# A nanobody interface on a Micromonospora PIN-domain protein

The target was a predicted nucleic acid-binding protein from Micromonospora that contains a PIN domain. The sequence used may represent one domain of it.

Target sequence: MFLDANVLYSRTLRDWICLLALESAYDLRYSEDVLAEWMYRLRRKRPELSEHAIGGQRRKFVAAFPNGMVTGCSPGSVPCPPDPDDRHVLAAALHGGVDVLVTNDRQGREAFPPECVRDHLEVQTADEFLDHVAEASMDLVWRVLARQLDYYRRTRGTGD

The starting binder was a 120-residue nanobody (VHH), numbered here sequentially rather than by an antibody scheme.

Starting sequence: QVQLVESGGGLVQPGGSLRLSCAASGFPLSDFISSWVRQAPGEGFEWVSSIWPVGIVRDGDSAKGRFTTSRDDAKNTLYLQMSNLQPEDTGVYYCATLELEGGRLELYSWGQGTQVTVSS

The site was largely helical, combining the target's Asp15, Trp16 and Leu19 with a stretch from Leu130 to Arg156. The binder's CDR2 lay near the start of that stretch, CDR3 crossed its middle, and framework residues extended to its far end.

All structures and outcomes here were computed, and no affinity was measured. Each variant was made from, and compared with, the best design at that point, called the parent.

## CDR1 and CDR3 around the target's Trp16

The first variant combined I33G in CDR1 with L100F in CDR3 and was predicted to be harmful. In the parent, Ile33 had rested against the target's Trp16 and Val141, and Leu100 against its Asp15, Trp16 and Leu19. The variant could not be placed reliably on the target. Removing one side chain while enlarging another may have disturbed the fit around Trp16, but the two effects were not separable.

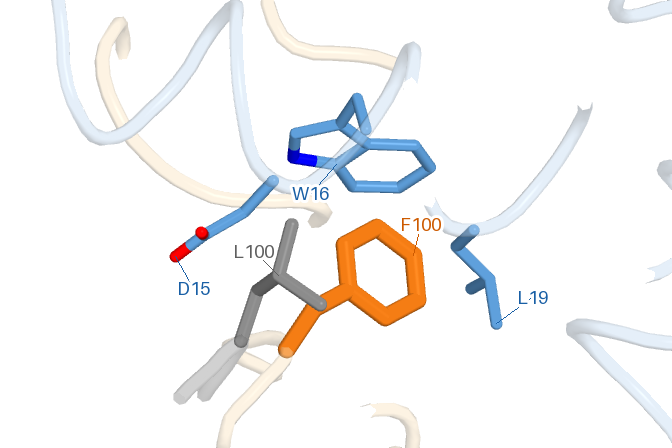
L100F beside the target's Asp15, Trp16 and Leu19, with the old side chain gray, the new one orange and target residues blue, as in all close-ups. These views use one predicted model apiece and draw its polar contacts as dashes; only those that persist from model to model count as bonds in the text.

L100I and G103D, both in CDR3, were together predicted to boost binding. Ile100 retained the leucine's contacts with the target's Asp15, Trp16 and Leu19. Gly103 had only grazed the target's Leu19, whereas Asp103 lay against its Leu22. Either this added contact or a better fit of the β-branched isoleucine could have accounted for the gain. Both mutations entered the parent.

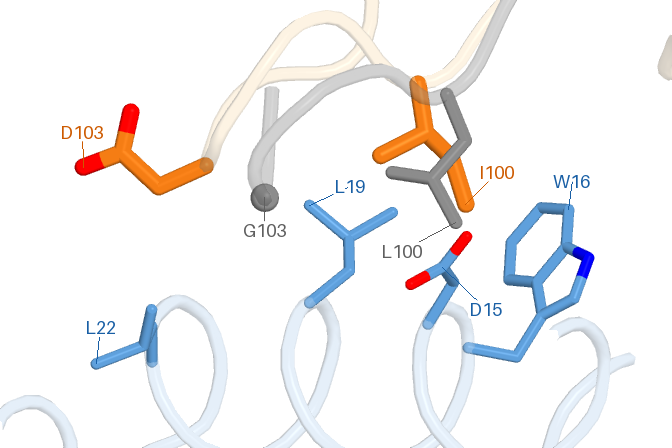
L100I and G103D with the target's Asp15, Trp16, Leu19 and Leu22.

Pairing I33S with E106Q in CDR3 was predicted to diminish binding, and the pair was dropped. Ile33 had contacted the target's Trp16, while Glu106 had only brushed its Val144 and Gln148. No dependable binding mode emerged, so it was unclear whether the smaller side chain or the lost charge mattered more.

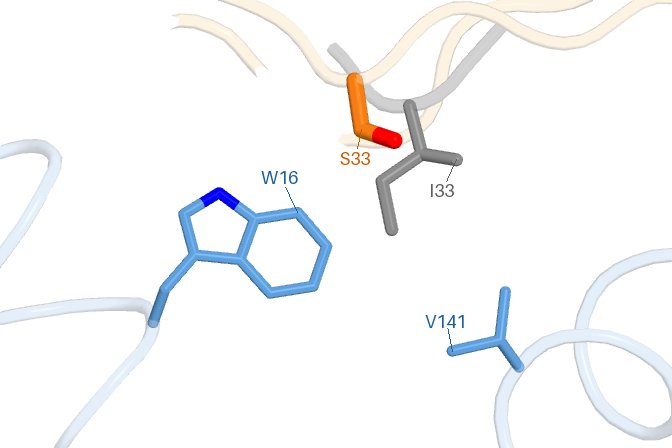
I33S near the target's Trp16 and Val141.

## CDR2 and CDR3 along the target's C-terminal helices

The single CDR2 mutation V54W was predicted to be advantageous and was carried forward. Val54 had reached only the target's Leu130. Tryptophan kept that contact, extended to Trp16 and Val133, and hydrogen-bonded to the Leu130 backbone. The binder's Trp52 also gained contacts with the target's Ser137 and Met138, and Ile33 with Val141, although Arg58 lost its contact with Ala134. The large indole probably covered nonpolar surface that valine could not reach.

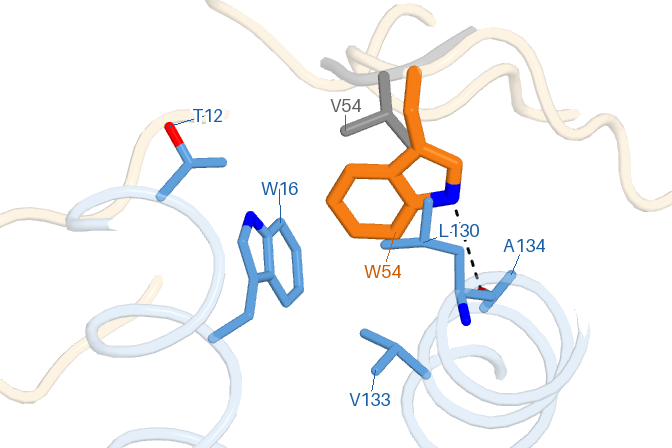
V54W among the target's Thr12, Trp16, Leu130, Val133 and Ala134.

Shortening a CDR3 side chain with L105V was predicted to be damaging, and the leucine stayed. Leu105 had spanned the target's Leu19, Leu140, Val141 and Val144, but valine reached only Leu19 and Val144. Elsewhere, the binder's Trp110 gained a backbone hydrogen bond to the target's Arg156, and its Arg104 was no longer close to the like-charged Arg147. Neither change apparently made up for the underfilled hydrophobic patch.

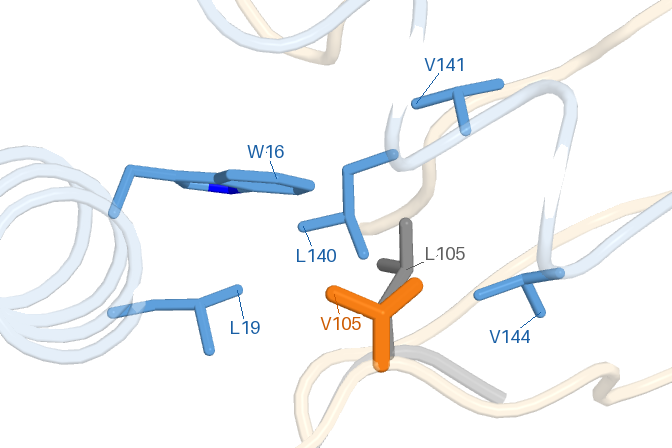
L105V with the target's Trp16, Leu19, Leu140, Val141 and Val144.

A variant carrying I33T, R104M and L107R was predicted to be severely harmful and gave no credible complex. Ile33 had touched the target's Trp16 and Val141, and Arg104 had sat near its Arg147. Leu107 had lain against the target's Gln148, Leu149 and Tyr152, with a backbone hydrogen bond to Gln148. Placing a charge on that largely nonpolar surface was a plausible cause, though it was not tested alone. The parent was retained.

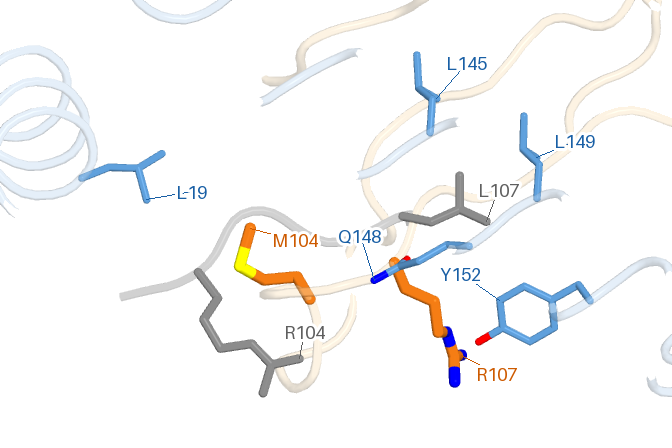
L107R and R104M, laid onto the earlier design's pose, with the target's Leu19, Leu145, Gln148, Leu149 and Tyr152.

In CDR2, I56M was predicted to be harmless but brought no clear gain, so it was not adopted. Ile56 had contacted the target's Ala134, and methionine contacted Asp131 instead. The flexible side chain seemed simply to trade one modest contact for another.

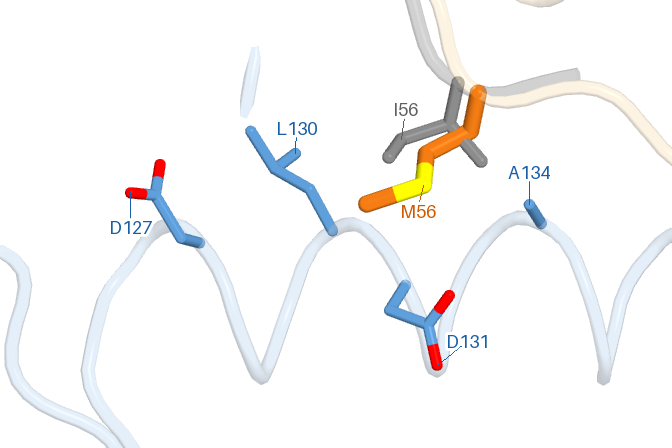
I56M near the target's Asp127, Leu130, Asp131 and Ala134.

L105H was predicted to diminish binding sharply and was discarded. The variant had no trustworthy placement, so its contacts could not be assessed. A polar imidazole was probably a poor substitute for leucine among the target's Leu19, Leu140, Val141 and Val144, which offered little side-chain hydrogen bonding to repay its burial.

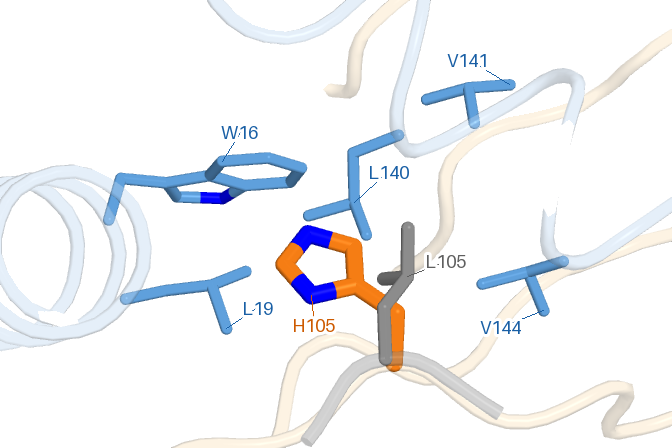
L105H, laid onto the earlier design's pose, with the target's Trp16, Leu19, Leu140, Val141 and Val144.

## The acidic edge and the hydrophobic center

Together, R58T, L98I and R104Y were predicted to be highly damaging, and none was kept. In CDR2, Arg58 had formed salt bridges with the target's Asp131 and Glu135, hydrogen-bonded to the Asp131 backbone and touched Met138. In CDR3, Leu98 had covered the target's Val141, Val144 and Leu145, and Arg104 had been near its Arg147. The variant's position on the target was unresolved. Threonine could not have maintained the salt bridges, but the other mutations may also have contributed.

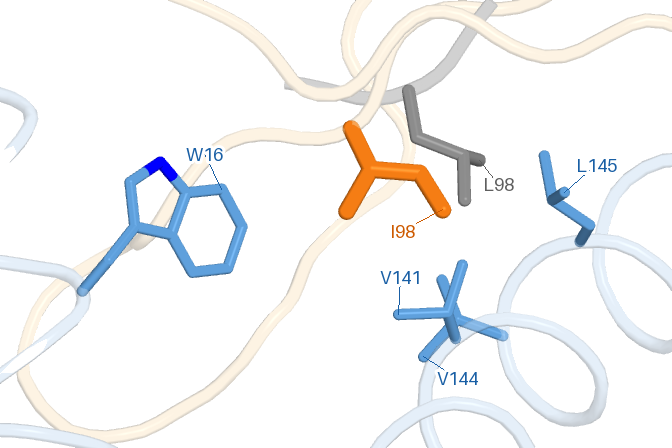
L98I with the target's Trp16, Val141, Val144 and Leu145.

The combination of W54I, R58K and I100L was predicted to be harmful and did not replace the parent. Ile54 touched only the target's Leu130, giving up the tryptophan's hydrogen bond and its reach to Trp16 and Val133. Lys58 preserved both salt bridges but not the hydrogen bond to the Asp131 backbone, while Leu100 met the same target residues as isoleucine. The binder's Trp52 and Ile56 also lost contacts, although Trp110 gained a backbone hydrogen bond to the target's Arg156. The pattern suggested a loosening of CDR2 without singling out one mutation.

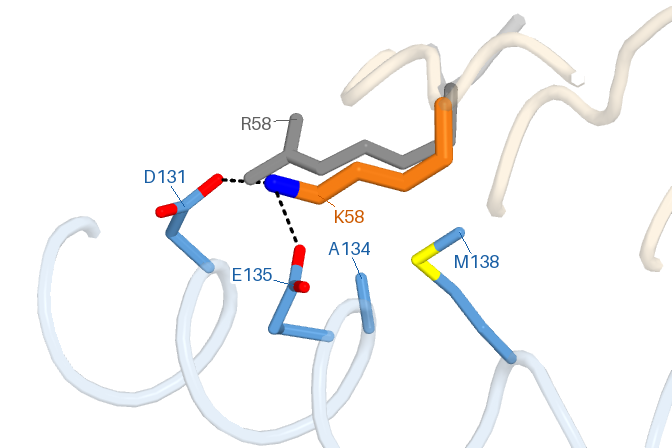
R58K beside the target's Asp131, Ala134, Glu135 and Met138.

For L105Y, the prediction was a large loss of binding, and the leucine again stayed. Tyrosine still met the target's Leu140, Val141 and Val144 but no longer Leu19. The binder's Trp52 also lost its contact and hydrogen bond with the target's Ser137. With the valine and histidine results, this implied that the patch suited the particular size and nonpolar shape of leucine.

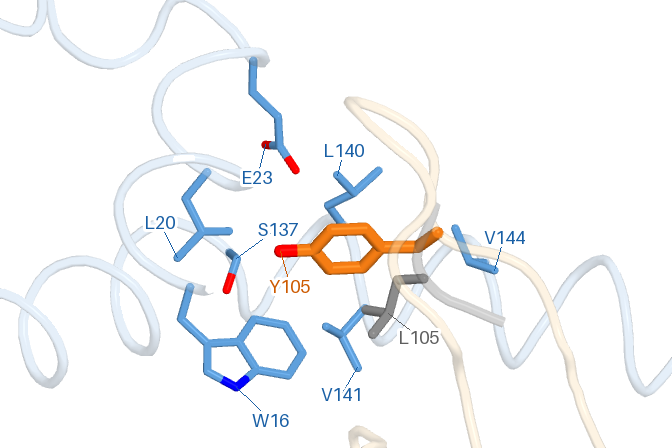
L105Y with the target's Trp16, Leu20, Glu23, Ser137, Leu140, Val141 and Val144.

I100Y was predicted to diminish binding and was not retained. Like isoleucine, tyrosine contacted the target's Asp15 and Trp16, but it exchanged Leu19 for Thr12. A compact aliphatic side chain probably fitted against Trp16 and Leu19 better than the longer, hydroxyl-bearing ring.

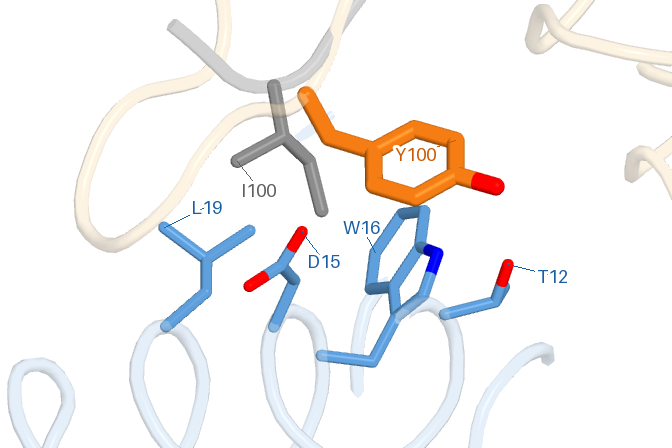
I100Y near the target's Thr12, Asp15, Trp16 and Leu19.

Introducing I56Y, I100F and L105M at once was predicted to be damaging, which left the parent unchanged. Tyr56 kept the contact with the target's Ala134, reached Asp131 and hydrogen-bonded to Glu135. However, Phe100 lost the target's Asp15, and Met105 exchanged its Leu19 for Trp16. The binder's Trp54 and Arg58 also lost their hydrogen bonds to the target backbone, and Trp52 lost contact with Ser137. These scattered losses appeared to outweigh the tyrosine's gains.

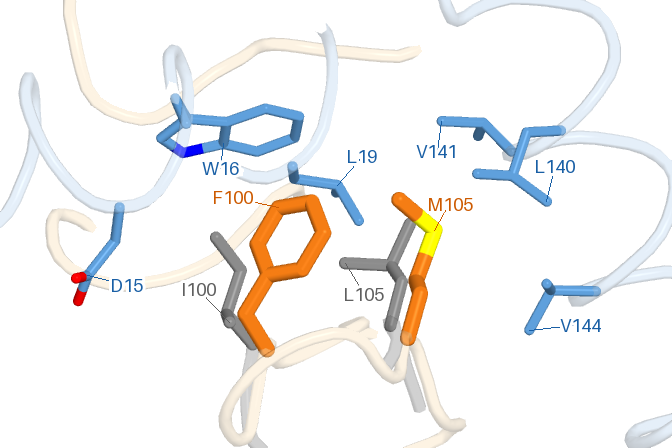
L105M and I100F with the target's Asp15, Trp16, Leu19, Leu140, Val141 and Val144.

## Contacts across all three loops

The variant with I33S, I56M and R104K was predicted to be helpful and became the parent. Ser33 kept the contact with the target's Trp16 but not Val141, and Met56 touched Asp131 as well as Ala134. Lys104 skimmed the target's Leu19 and lacked the arginine's proximity to Arg147. The binder's Trp54 gained contacts with the target's Leu13 and Asp127, while Ser35 drew back from Leu145 and Trp52 lost its Ala134 contact and Ser137 hydrogen bond.

Reduced repulsion and a resettled CDR2 may have contributed, but no mutation could be credited individually. I56M alone had been neutral, and I33S had appeared in an unfavorable pair, so their effects may have depended on context.

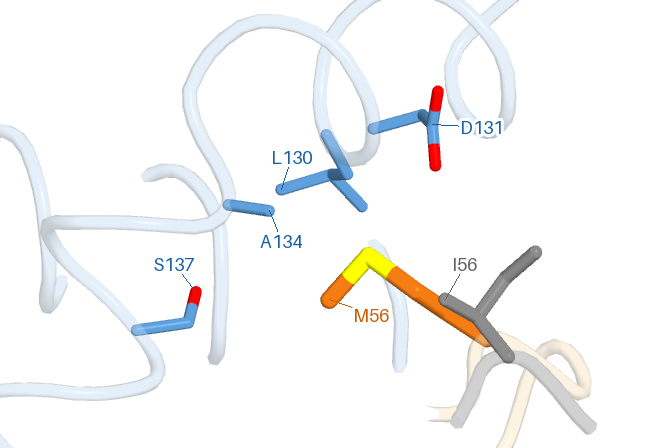
I56M with the target's Leu130, Asp131, Ala134 and Ser137.

W54S, I100L and E106T were jointly predicted to be very harmful and were rejected. No reliable complex was obtained. Serine could hardly have replaced the tryptophan's coverage of the target's Leu13, Trp16, Asp127 and Leu130. However, Ile100, beside the target's Asp15, Trp16 and Leu19, and Glu106, at the fringe of the interface, had changed too.

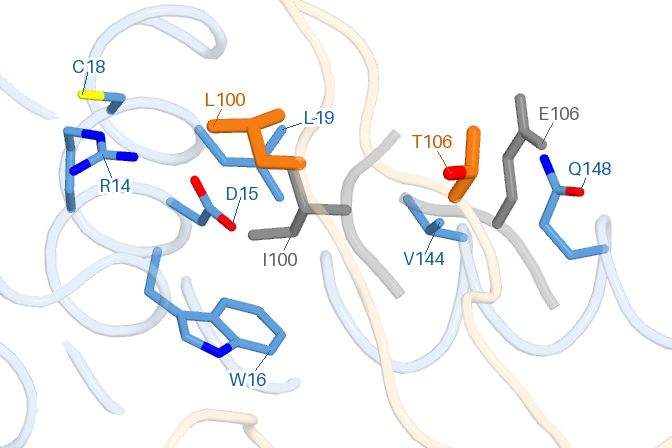
I100L and E106T with the target's Arg14, Asp15, Trp16, Cys18, Leu19, Val144 and Gln148.

S35G in CDR1, accompanied by E106S, was predicted to be strongly damaging, and neither was kept. Ser35 had made only glancing contact with the target's Val141 and Leu145, as had Glu106 with its Val144 and Gln148. These contacts did not explain why the variant lacked a dependable binding mode, and an effect on the binder's own conformation was possible.

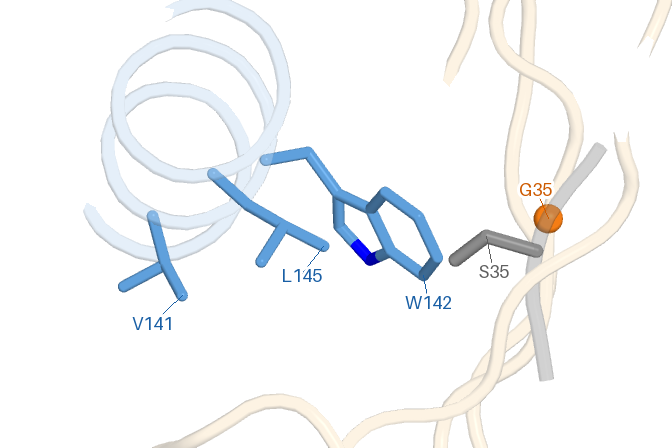
S35G near the target's Val141, Trp142 and Leu145.

A steep decline in binding was predicted for P53L with L98F and I100Y, so the parent stood. Pro53 had touched the target's Thr12, Leu98 its Val141, Val144 and Leu145, and Ile100 its Asp15, Trp16 and Leu19. The variant could not be positioned with confidence. The aromatic rings may have crowded the center, and removing proline may have relaxed CDR2. Only I100Y had been unfavorable in a test of its own.

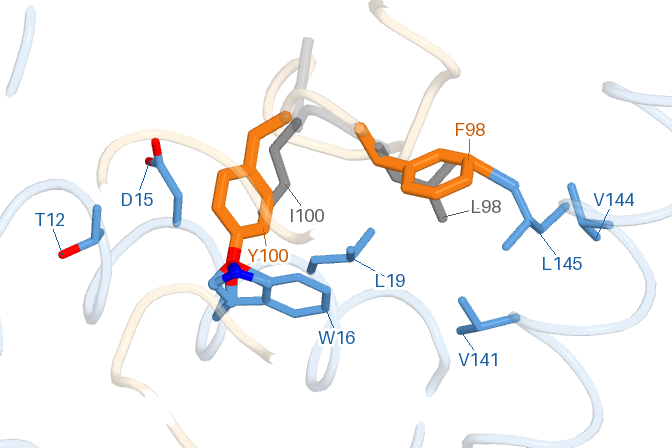
I100Y and L98F with the target's Thr12, Asp15, Trp16, Leu19, Val141, Val144 and Leu145.

W52F, in CDR2, was predicted to be harmful and was not adopted. Phenylalanine maintained the tryptophan's contacts with the target's Trp16, Ser137 and Val141 but fell short of Met138. The binder's Phe45 gained a contact with the target's Asp150, which apparently did not offset the smaller ring's reduced coverage.

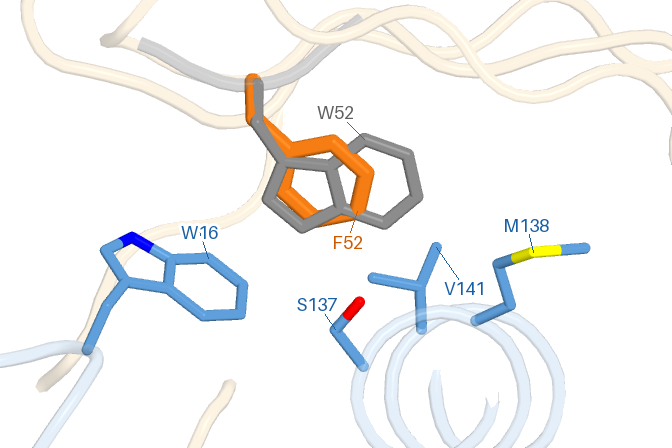
W52F with the target's Trp16, Ser137, Met138 and Val141.

## The complete interface

The best design carried I33S, V54W, I56M, L100I, G103D and R104K. It was predicted to be far better than the starting nanobody, although its modelled interface was only moderately confident.

Final sequence: QVQLVESGGGLVQPGGSLRLSCAASGFPLSDFSSSWVRQAPGEGFEWVSSIWPWGMVRDGDSAKGRFTTSRDDAKNTLYLQMSNLQPEDTGVYYCATLEIEGDKLELYSWGQGTQVTVSS

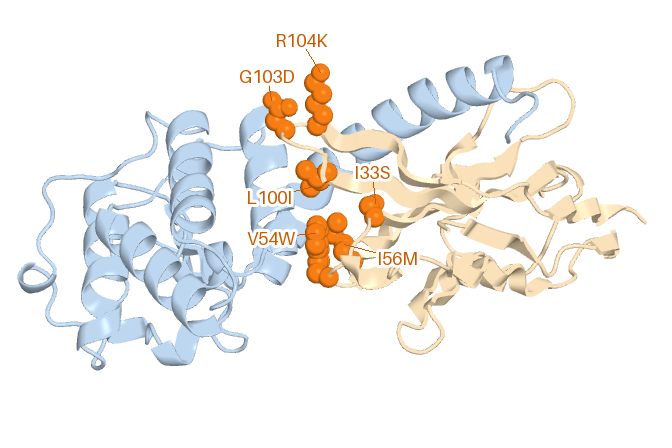
The final complex, with the target pale blue, the binder pale orange and side chains that differ from the start shown as orange spheres.

The predictions favored broad nonpolar coverage of the target's Trp16 and the helical surface beside it. In the binder's CDR2, this meant tryptophan at both 52 and 54, each supported by a single-mutation comparison. In CDR3, it meant compact aliphatic side chains: leucine at 105 against the target's Leu19, Leu140, Val141 and Val144, and isoleucine at 100 against its Trp16 and Leu19. Position 56 accepted either isoleucine or methionine.

Other features persisted without being tested in isolation. The binder's Arg58 paired with the target's Asp131, while Leu98 and Leu107 covered the helix from the target's Val141 to Tyr152. The framework residues Val37, Phe45, Trp47 and Trp110, which were never mutated, extended the nonpolar contact over the target's Met138, Trp142, Leu149 and Tyr152.

The predictions argued against smaller side chains at binder positions 52 and 54, aromatic rings at 100, and shorter, polar or aromatic replacements at 105. They also suggested caution with a charge at 107 and with replacing Glu106, although that evidence came only from combined mutations.